# Side-chain swaps in a minibinder against a NADAR family protein

The target is a NADAR family protein from Azospirillum sp. Sh1, or possibly one domain of it. The site is a largely hydrophobic surface formed by helices and their neighbouring loops.

Target sequence: MEPGMVIDTFSGRYRFLSNFAPSPIVAVGIRFPTVEHAFQALKSTSRSDWEKIAMLPTPGLAKRAGRGLALRSNWSEVRVAVMTTLVLLKFCTHVDLQRRLVATAPATLIEGNTWGDRFWGVCGGVGENNLGKILMYARDLAAAGCLPHTAMPQ

Starting binder, 68 residues: MKSFIKKIVQELIFQSLEAILSKDKKELKKYKKKLEKKLDKFEKKFKKKKDAKKVQKFLKKLFKIFFN

Backbone model:
Amino acid sequence: MEPGMVIDTFSGRYRFLSNFAPSPIVAVGIRFPTVEHAFQALKSTSRSDWEKIAMLPTPGLAKRAGRGLALRSNWSEVRVAVMTTLVLLKFCTHVDLQRRLVATAPATLIEGNTWGDRFWGVCGGVGENNLGKILMYARDLAAAGCLPHTAMPQ
Amino acid sequence: MKSFIKKIVQELIFQSLEAILSKDKKELKKYKKKLEKKLDKFEKKFKKKKDAKKVQKFLKKLFKIFFN
Repeated sequence: MEPGMVIDTFSGRYRFLSNFAPSPIVAVGIRFPTVEHAFQALKSTSRSDWEKIAMLPTPGLAKRAGRGLALRSNWSEVRVAVMTTLVLLKFCTHVDLQRRLVATAPATLIEGNTWGDRFWGVCGGVGENNLGKILMYARDLAAAGCLPHTAMPQ
Repeated sequence: MKSFIKKIVQELIFQSLEAILSKDKKELKKYKKKLEKKLDKFEKKFKKKKDAKKVQKFLKKLFKIFFN
């Protein structure tokens, strides 16, 4: 990978970087098919909501369901920490994805999108790219040999 | 050193989620102090190890994400 390279589209060979990519994880005792499912579910304090969202067939449906949730009172304070934990958990759980993540170094990772998400990503050249920052942090941990491998519970 | 670090990182990742999702401020303070002790123990134990400062920087950044 050449220095100065930017990966700004999480598609094709880089689809695994997307929160929408299939990457089953266990959080709060529930198996979620993707990071997106888990992130949307944890907006709610209701275990019933978590279970319902985990069963949705696509991350797009999970995102839509997330819009209708009554949010945790501290959601704005914790959402970056929640996303960080879920992304780290994804790469701890899936050793093949962890190796592929390390192989993206030293490219800058940017979640480019067309739907206006400027907090997690970049749209129209503008955005904080918090997901990209979390991914590059996870990559640094993994490359340093500091990211554990966690088996998926049955 | 890597085995010890992986155990700390695993604990930070998984236990921090439960702590930050809790509304109990006393439990959050208790968890924060526990993590501070583990970070301090890491620093003392591995002060002279190669790459320990780099890893300490990663662990402090993770702590800051969860408590700042």

The binder's first helix runs from the target loop around Cys146 and Pro148, across Thr85, to Arg72. Its third helix lies against target Ala81 and Tyr137. Every structure and binding effect described here is computed, not measured. Each candidate is made from the working design, the best so far, and compared with it.

## Gln10 to Leu and Leu17 to Phe

Swapping Gln10 to Leu and Leu17 to Phe is predicted to strengthen binding, and both are kept. Leu10 rests on target Pro148, which glutamine only grazes, while Phe17 takes over leucine's contacts with target Leu42, Val82 and Thr85. Both plausibly add hydrophobic packing along the first helix, but their contributions cannot be separated.

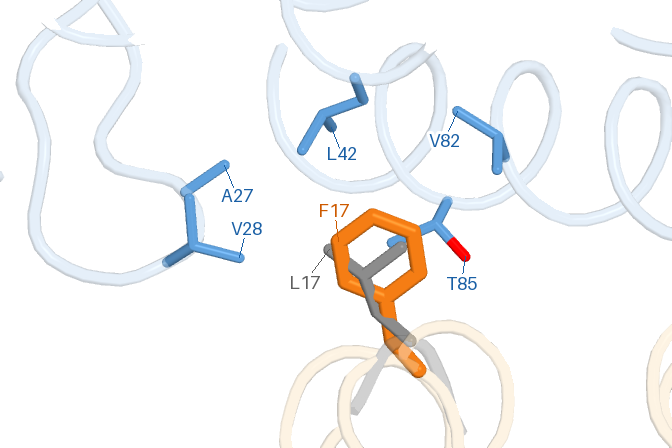
Leu17 to Phe, with the old side chain gray, the new one orange, and target Ala27, Val28, Leu42, Val82 and Thr85 blue. In every panel, a dashed line is a polar contact in that particular model; the text counts only contacts that most of the models share.

## Phe17 to Asn

Changing Phe17 to Asn gives a poorer predicted binder. Asparagine leaves target Leu42, Val82 and Thr85 and only brushes Ala27 and Val28. A small amide probably suits this nonpolar patch less well.

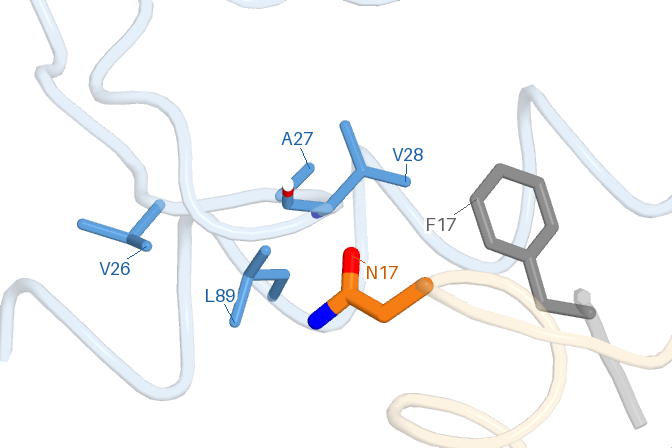
Phe17 to Asn near target Ala27 and Val28, with the old binder overlaid on the new pose.

## Leu21 to Phe and Phe58 to His

With Leu21 to Phe and Phe58 to His, the candidate comes out behind in the prediction. Phe21 reaches target Leu42 and Val82 but loses the backbone hydrogen bond to Arg72. His58 keeps the backbone hydrogen bond to target Tyr137 but stops packing against it. Either swap could be responsible.

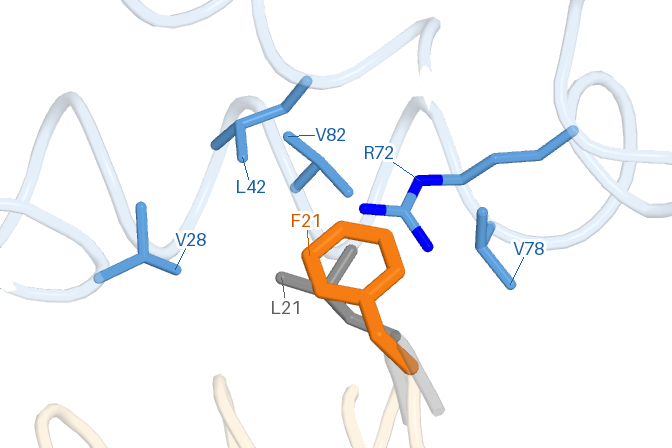
Leu21 to Phe beside target Leu42, Arg72 and Val82.

## Phe17 to Val

Phe17 to Val is expected to hurt greatly. Valine still meets target Val82 and Thr85 but falls short of Leu42. The contacts do not explain why it fares worse than asparagine, though its branched shape may sit awkwardly in the helix.

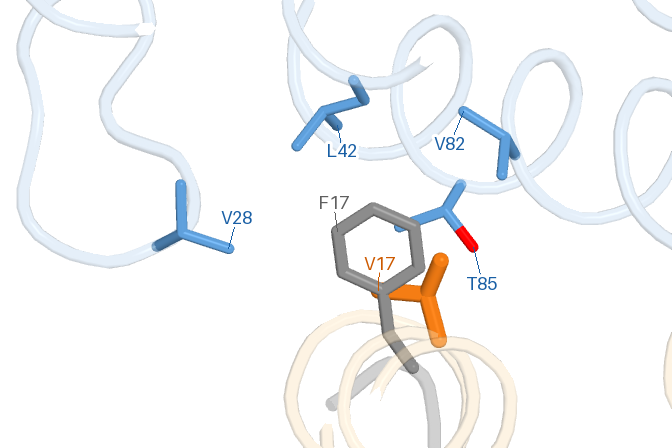
Phe17 to Val with target Leu42, Val82 and Thr85.

## Leu21 to Phe and Lys23 to Val

Pairing Leu21 to Phe with Lys23 to Val is predicted to weaken binding sharply. The binder adopts a different pose, in which residue 21 trades target Arg72 for Val28 and loop residue 23 leaves target Asn74. Both Phe21 candidates lose the Arg72 hydrogen bond, although neither isolates that swap.

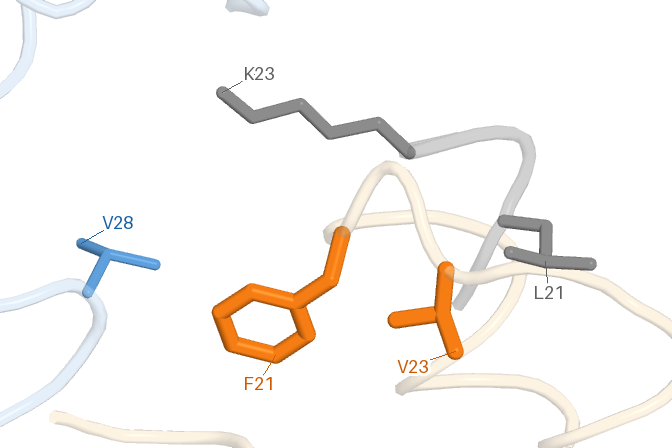
Leu21 to Phe and Lys23 to Val with target Val28, the old binder overlaid on the new pose.

## Lys6 to Gly and Leu62 to Glu

The candidate carrying Lys6 to Gly and Leu62 to Glu is predicted to bind far worse. Glycine gives up lysine's packing on target Cys146, Leu147 and Pro148, and glutamate only skims target Tyr137, where leucine rests. A more flexible helix and a charge on a nonpolar face could both contribute.

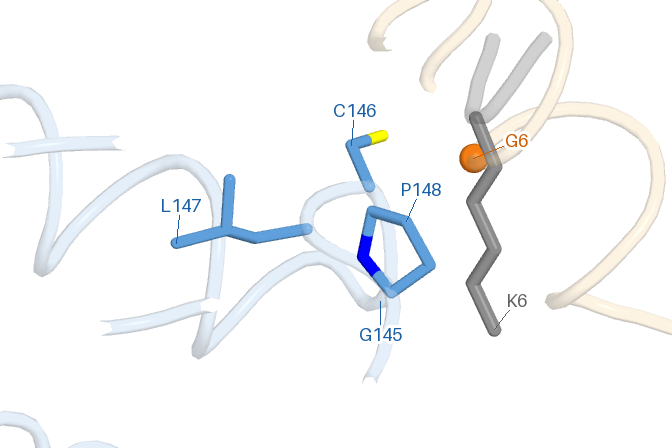
Lys6 to Gly beside target Gly145 through Pro148.

## Leu62 to Arg

Leu62 to Arg comes out far behind in the prediction. Arginine finds no stable partner, and the contact with target Tyr137 disappears, along with that tyrosine's hydrogen bond to binder Phe58 and packing with binder Lys61. This suggests that position 62 tolerates charge poorly.

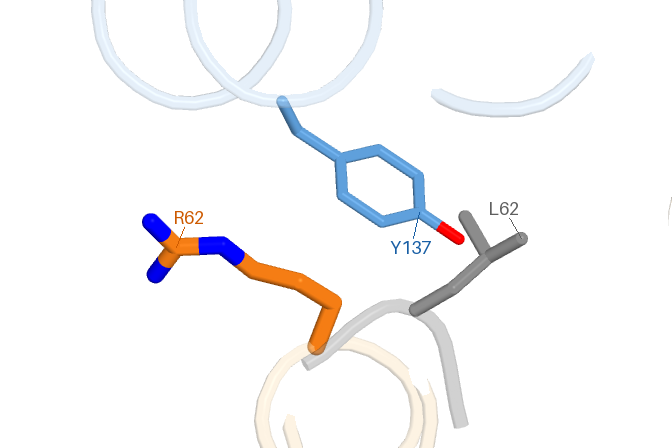
Leu62 to Arg with target Tyr137, the old binder overlaid on the new pose.

## Leu10 to Thr and Leu21 to Gln

Together, Leu10 to Thr and Leu21 to Gln make a much poorer predicted binder. Thr10 hardly reaches target Pro148, and Gln21 loses the packing and backbone hydrogen bond at target Arg72. Reduced hydrophobic contact at either position may be the cause.

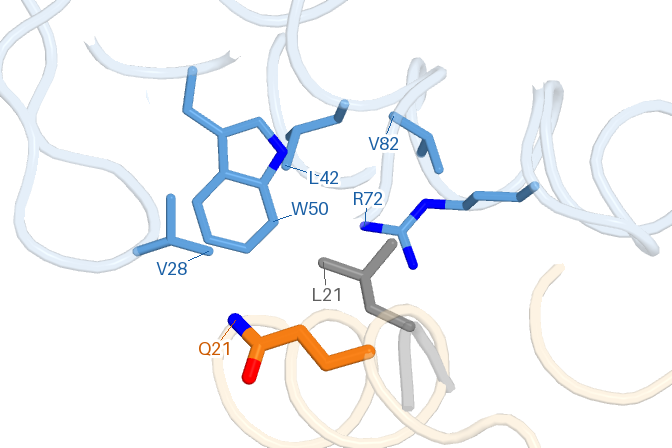
Leu21 to Gln among target Val28, Trp50 and Arg72.

## Lys61 to Ala

Lys61 to Ala leaves predicted binding about the same and is not kept. Alanine loses lysine's contact with target Tyr137, which therefore seems dispensable at this position.

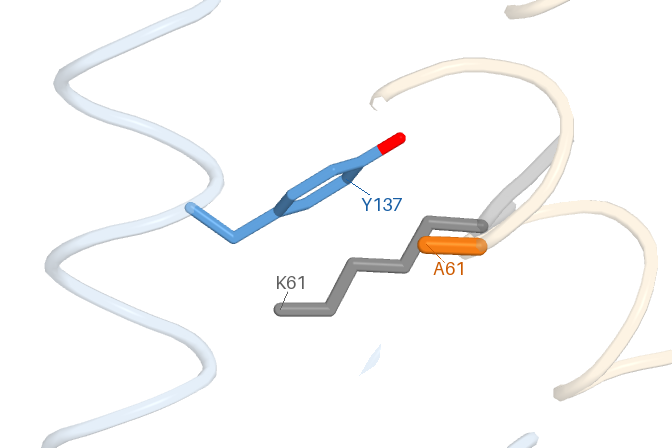
Lys61 to Ala beside target Tyr137.

## Phe66 to Tyr

Phe66 to Tyr is expected to help, and it joins the working design. Phenylalanine lies against target Ala81, whereas tyrosine hydrogen-bonds to target Thr85. The added hydroxyl probably gives this polar group a partner in otherwise greasy surroundings.

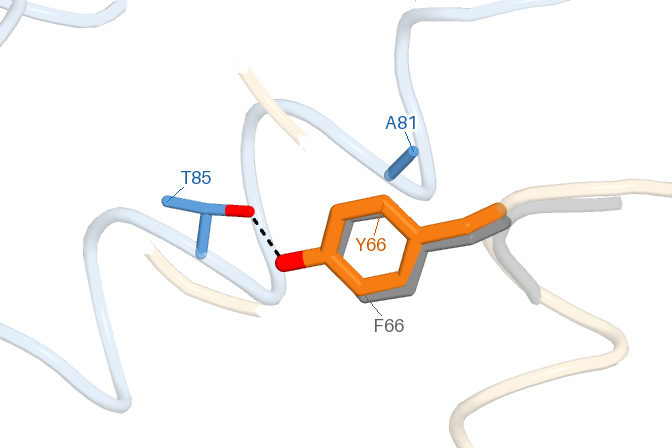
Phe66 to Tyr with target Ala81 and Thr85.

## Ile13 to Phe

With Ile13 to Phe, the candidate is predicted to bind worse. Isoleucine nestles against target Leu88 and Leu89, but phenylalanine holds no lasting contact, and binder Phe14 meets Leu88 instead. The ring may be too bulky for this spot.

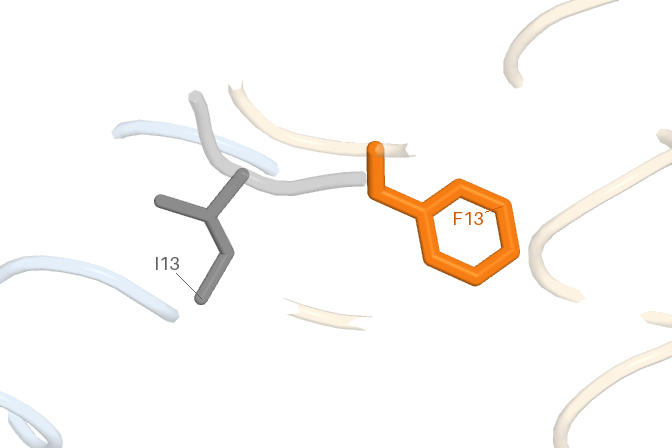
Ile13 to Phe, with the old binder overlaid on the new pose and no target residue near enough to draw.

## Lys6 to Pro

Lys6 to Pro is predicted to weaken binding. Proline retains target Cys146 and Pro148, but binder Val9 and Ile13 lose target Leu141 and Leu89, respectively. Lacking a backbone amide hydrogen, proline may distort the first helix.

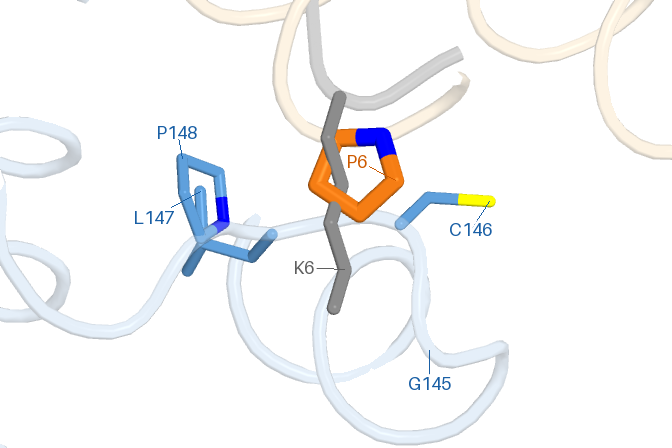
Lys6 to Pro beside target Gly145 through Pro148.

## Lys6 to Ala

Lys6 to Ala comes out behind in the prediction. Alanine touches target Pro148 but no longer Cys146. Since alanine favors helices, the likelier cost is losing lysine's long aliphatic stem.

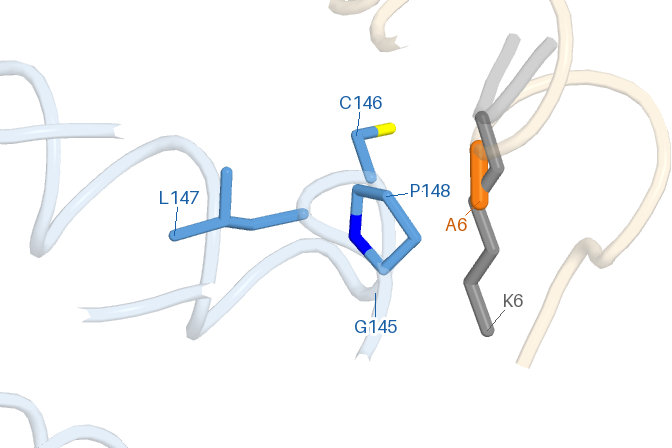
Lys6 to Ala beside target Gly145 through Pro148.

## Phe58 to Asn

Swapping Phe58 to Asn yields a better predicted binder, which becomes the working design. Asparagine stays against target Tyr137 but gives up the backbone hydrogen bond to it and the packing on Asp140 and Leu141. These local losses do not explain the gain. A small repositioning might, as binder Lys2, Lys6 and Ile13 pick up target Gly145, Leu147 and Thr85, respectively.

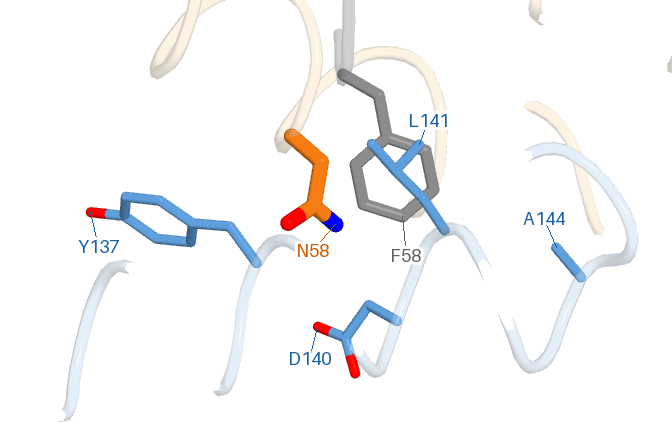
Phe58 to Asn with target Tyr137, Asp140, Leu141 and Ala144.

## Ile13 to Leu and Asn58 to Leu

Ile13 to Leu with Asn58 to Leu comes out about level in the prediction, and neither is kept. Leu13 retains target Thr85 and Leu88 but not Leu89. Leu58 adds target Asp140 and Leu141, while binder Lys54 loses its salt bridge to Asp140. The swaps may each be neutral or may offset one another.

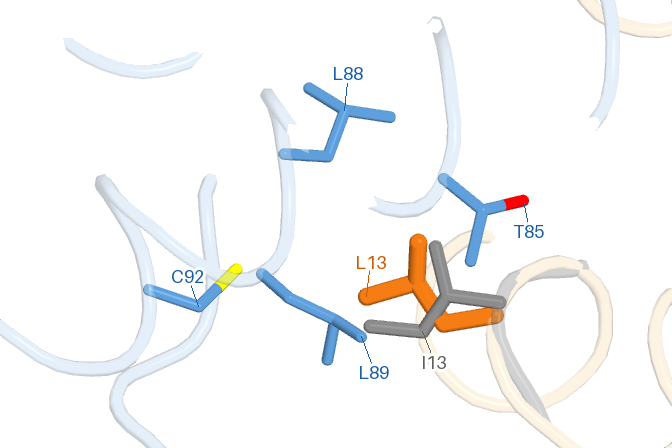
Ile13 to Leu with target Thr85, Leu88, Leu89 and Cys92.

## Met1 to Phe

Met1 to Phe makes little difference to predicted binding, so methionine stays. The previously unengaged terminus now touches target Cys146, but the salt bridge from binder Lys54 to target Asp140 is lost, perhaps cancelling any benefit.

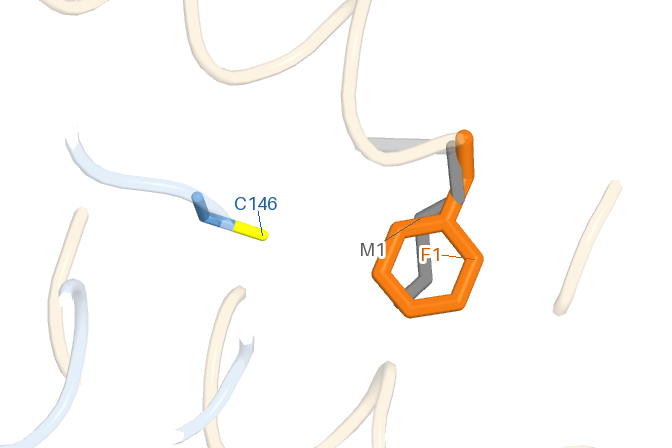
Met1 to Phe beside target Cys146.

## Tyr66 to Leu

Tyr66 to Leu is expected to hurt badly. Leucine settles on target Ala81 and cannot hydrogen-bond to Thr85, and the salt bridge from binder Lys54 also goes. As in the comparison with phenylalanine, tyrosine's hydroxyl appears to matter.

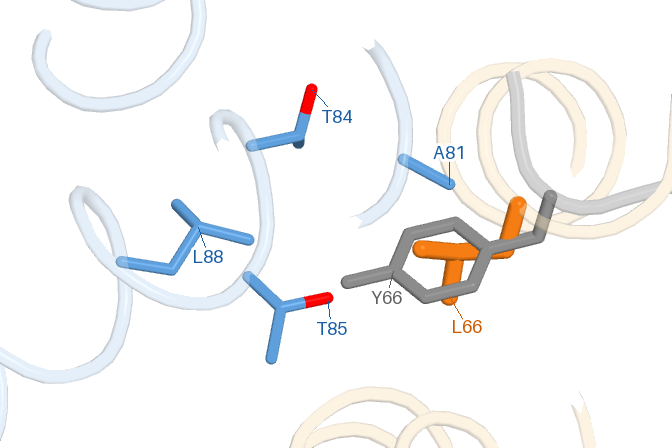
Tyr66 to Leu with target Ala81, Thr84, Thr85 and Leu88.

## The resulting design

The best design overall carries Gln10 to Leu, Leu17 to Phe, Phe58 to Asn and Phe66 to Tyr. It is predicted to bind far better than the start, with a confidently modelled interface.

Final sequence: MKSFIKKIVLELIFQSFEAILSKDKKELKKYKKKLEKKLDKFEKKFKKKKDAKKVQKNLKKLFKIYFN

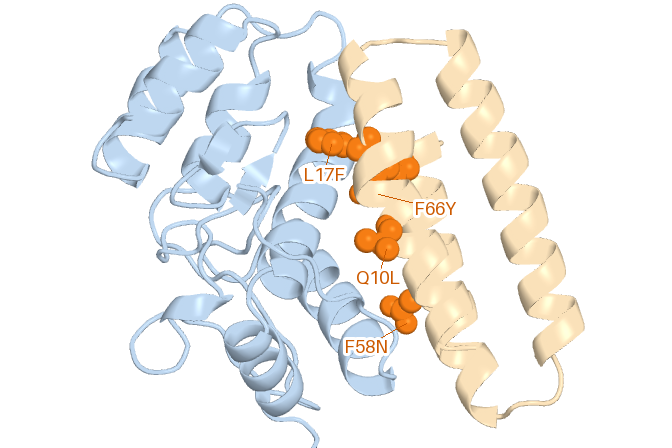
The final complex, with the target pale blue, the binder pale orange and the changed side chains as orange spheres.

## What this target wants from a binder

The predictions favor a hydrophobic face on the first helix, with Phe17 against target Leu42, Val82 and Thr85, and a medium aliphatic residue at position 13 against target Leu88. They also favor the long side chain of Lys6 along the target's Cys146 to Pro148 loop. Leucines at positions 10 and 21, facing target Pro148 and Arg72, look suitable, though that evidence comes only from paired swaps.

On the third helix, the predictions favor Tyr66 hydrogen-bonded to target Thr85, an uncharged leucine at position 62, and asparagine over phenylalanine at position 58, beside target Tyr137. Binder positions 1 and 61 appear tolerant.

The binder changes to avoid are small side chains at position 17, a ring at 13, shortening or proline at 6, charge at 62 and loss of the hydroxyl at 66. Added contact alone does not reliably improve predicted binding.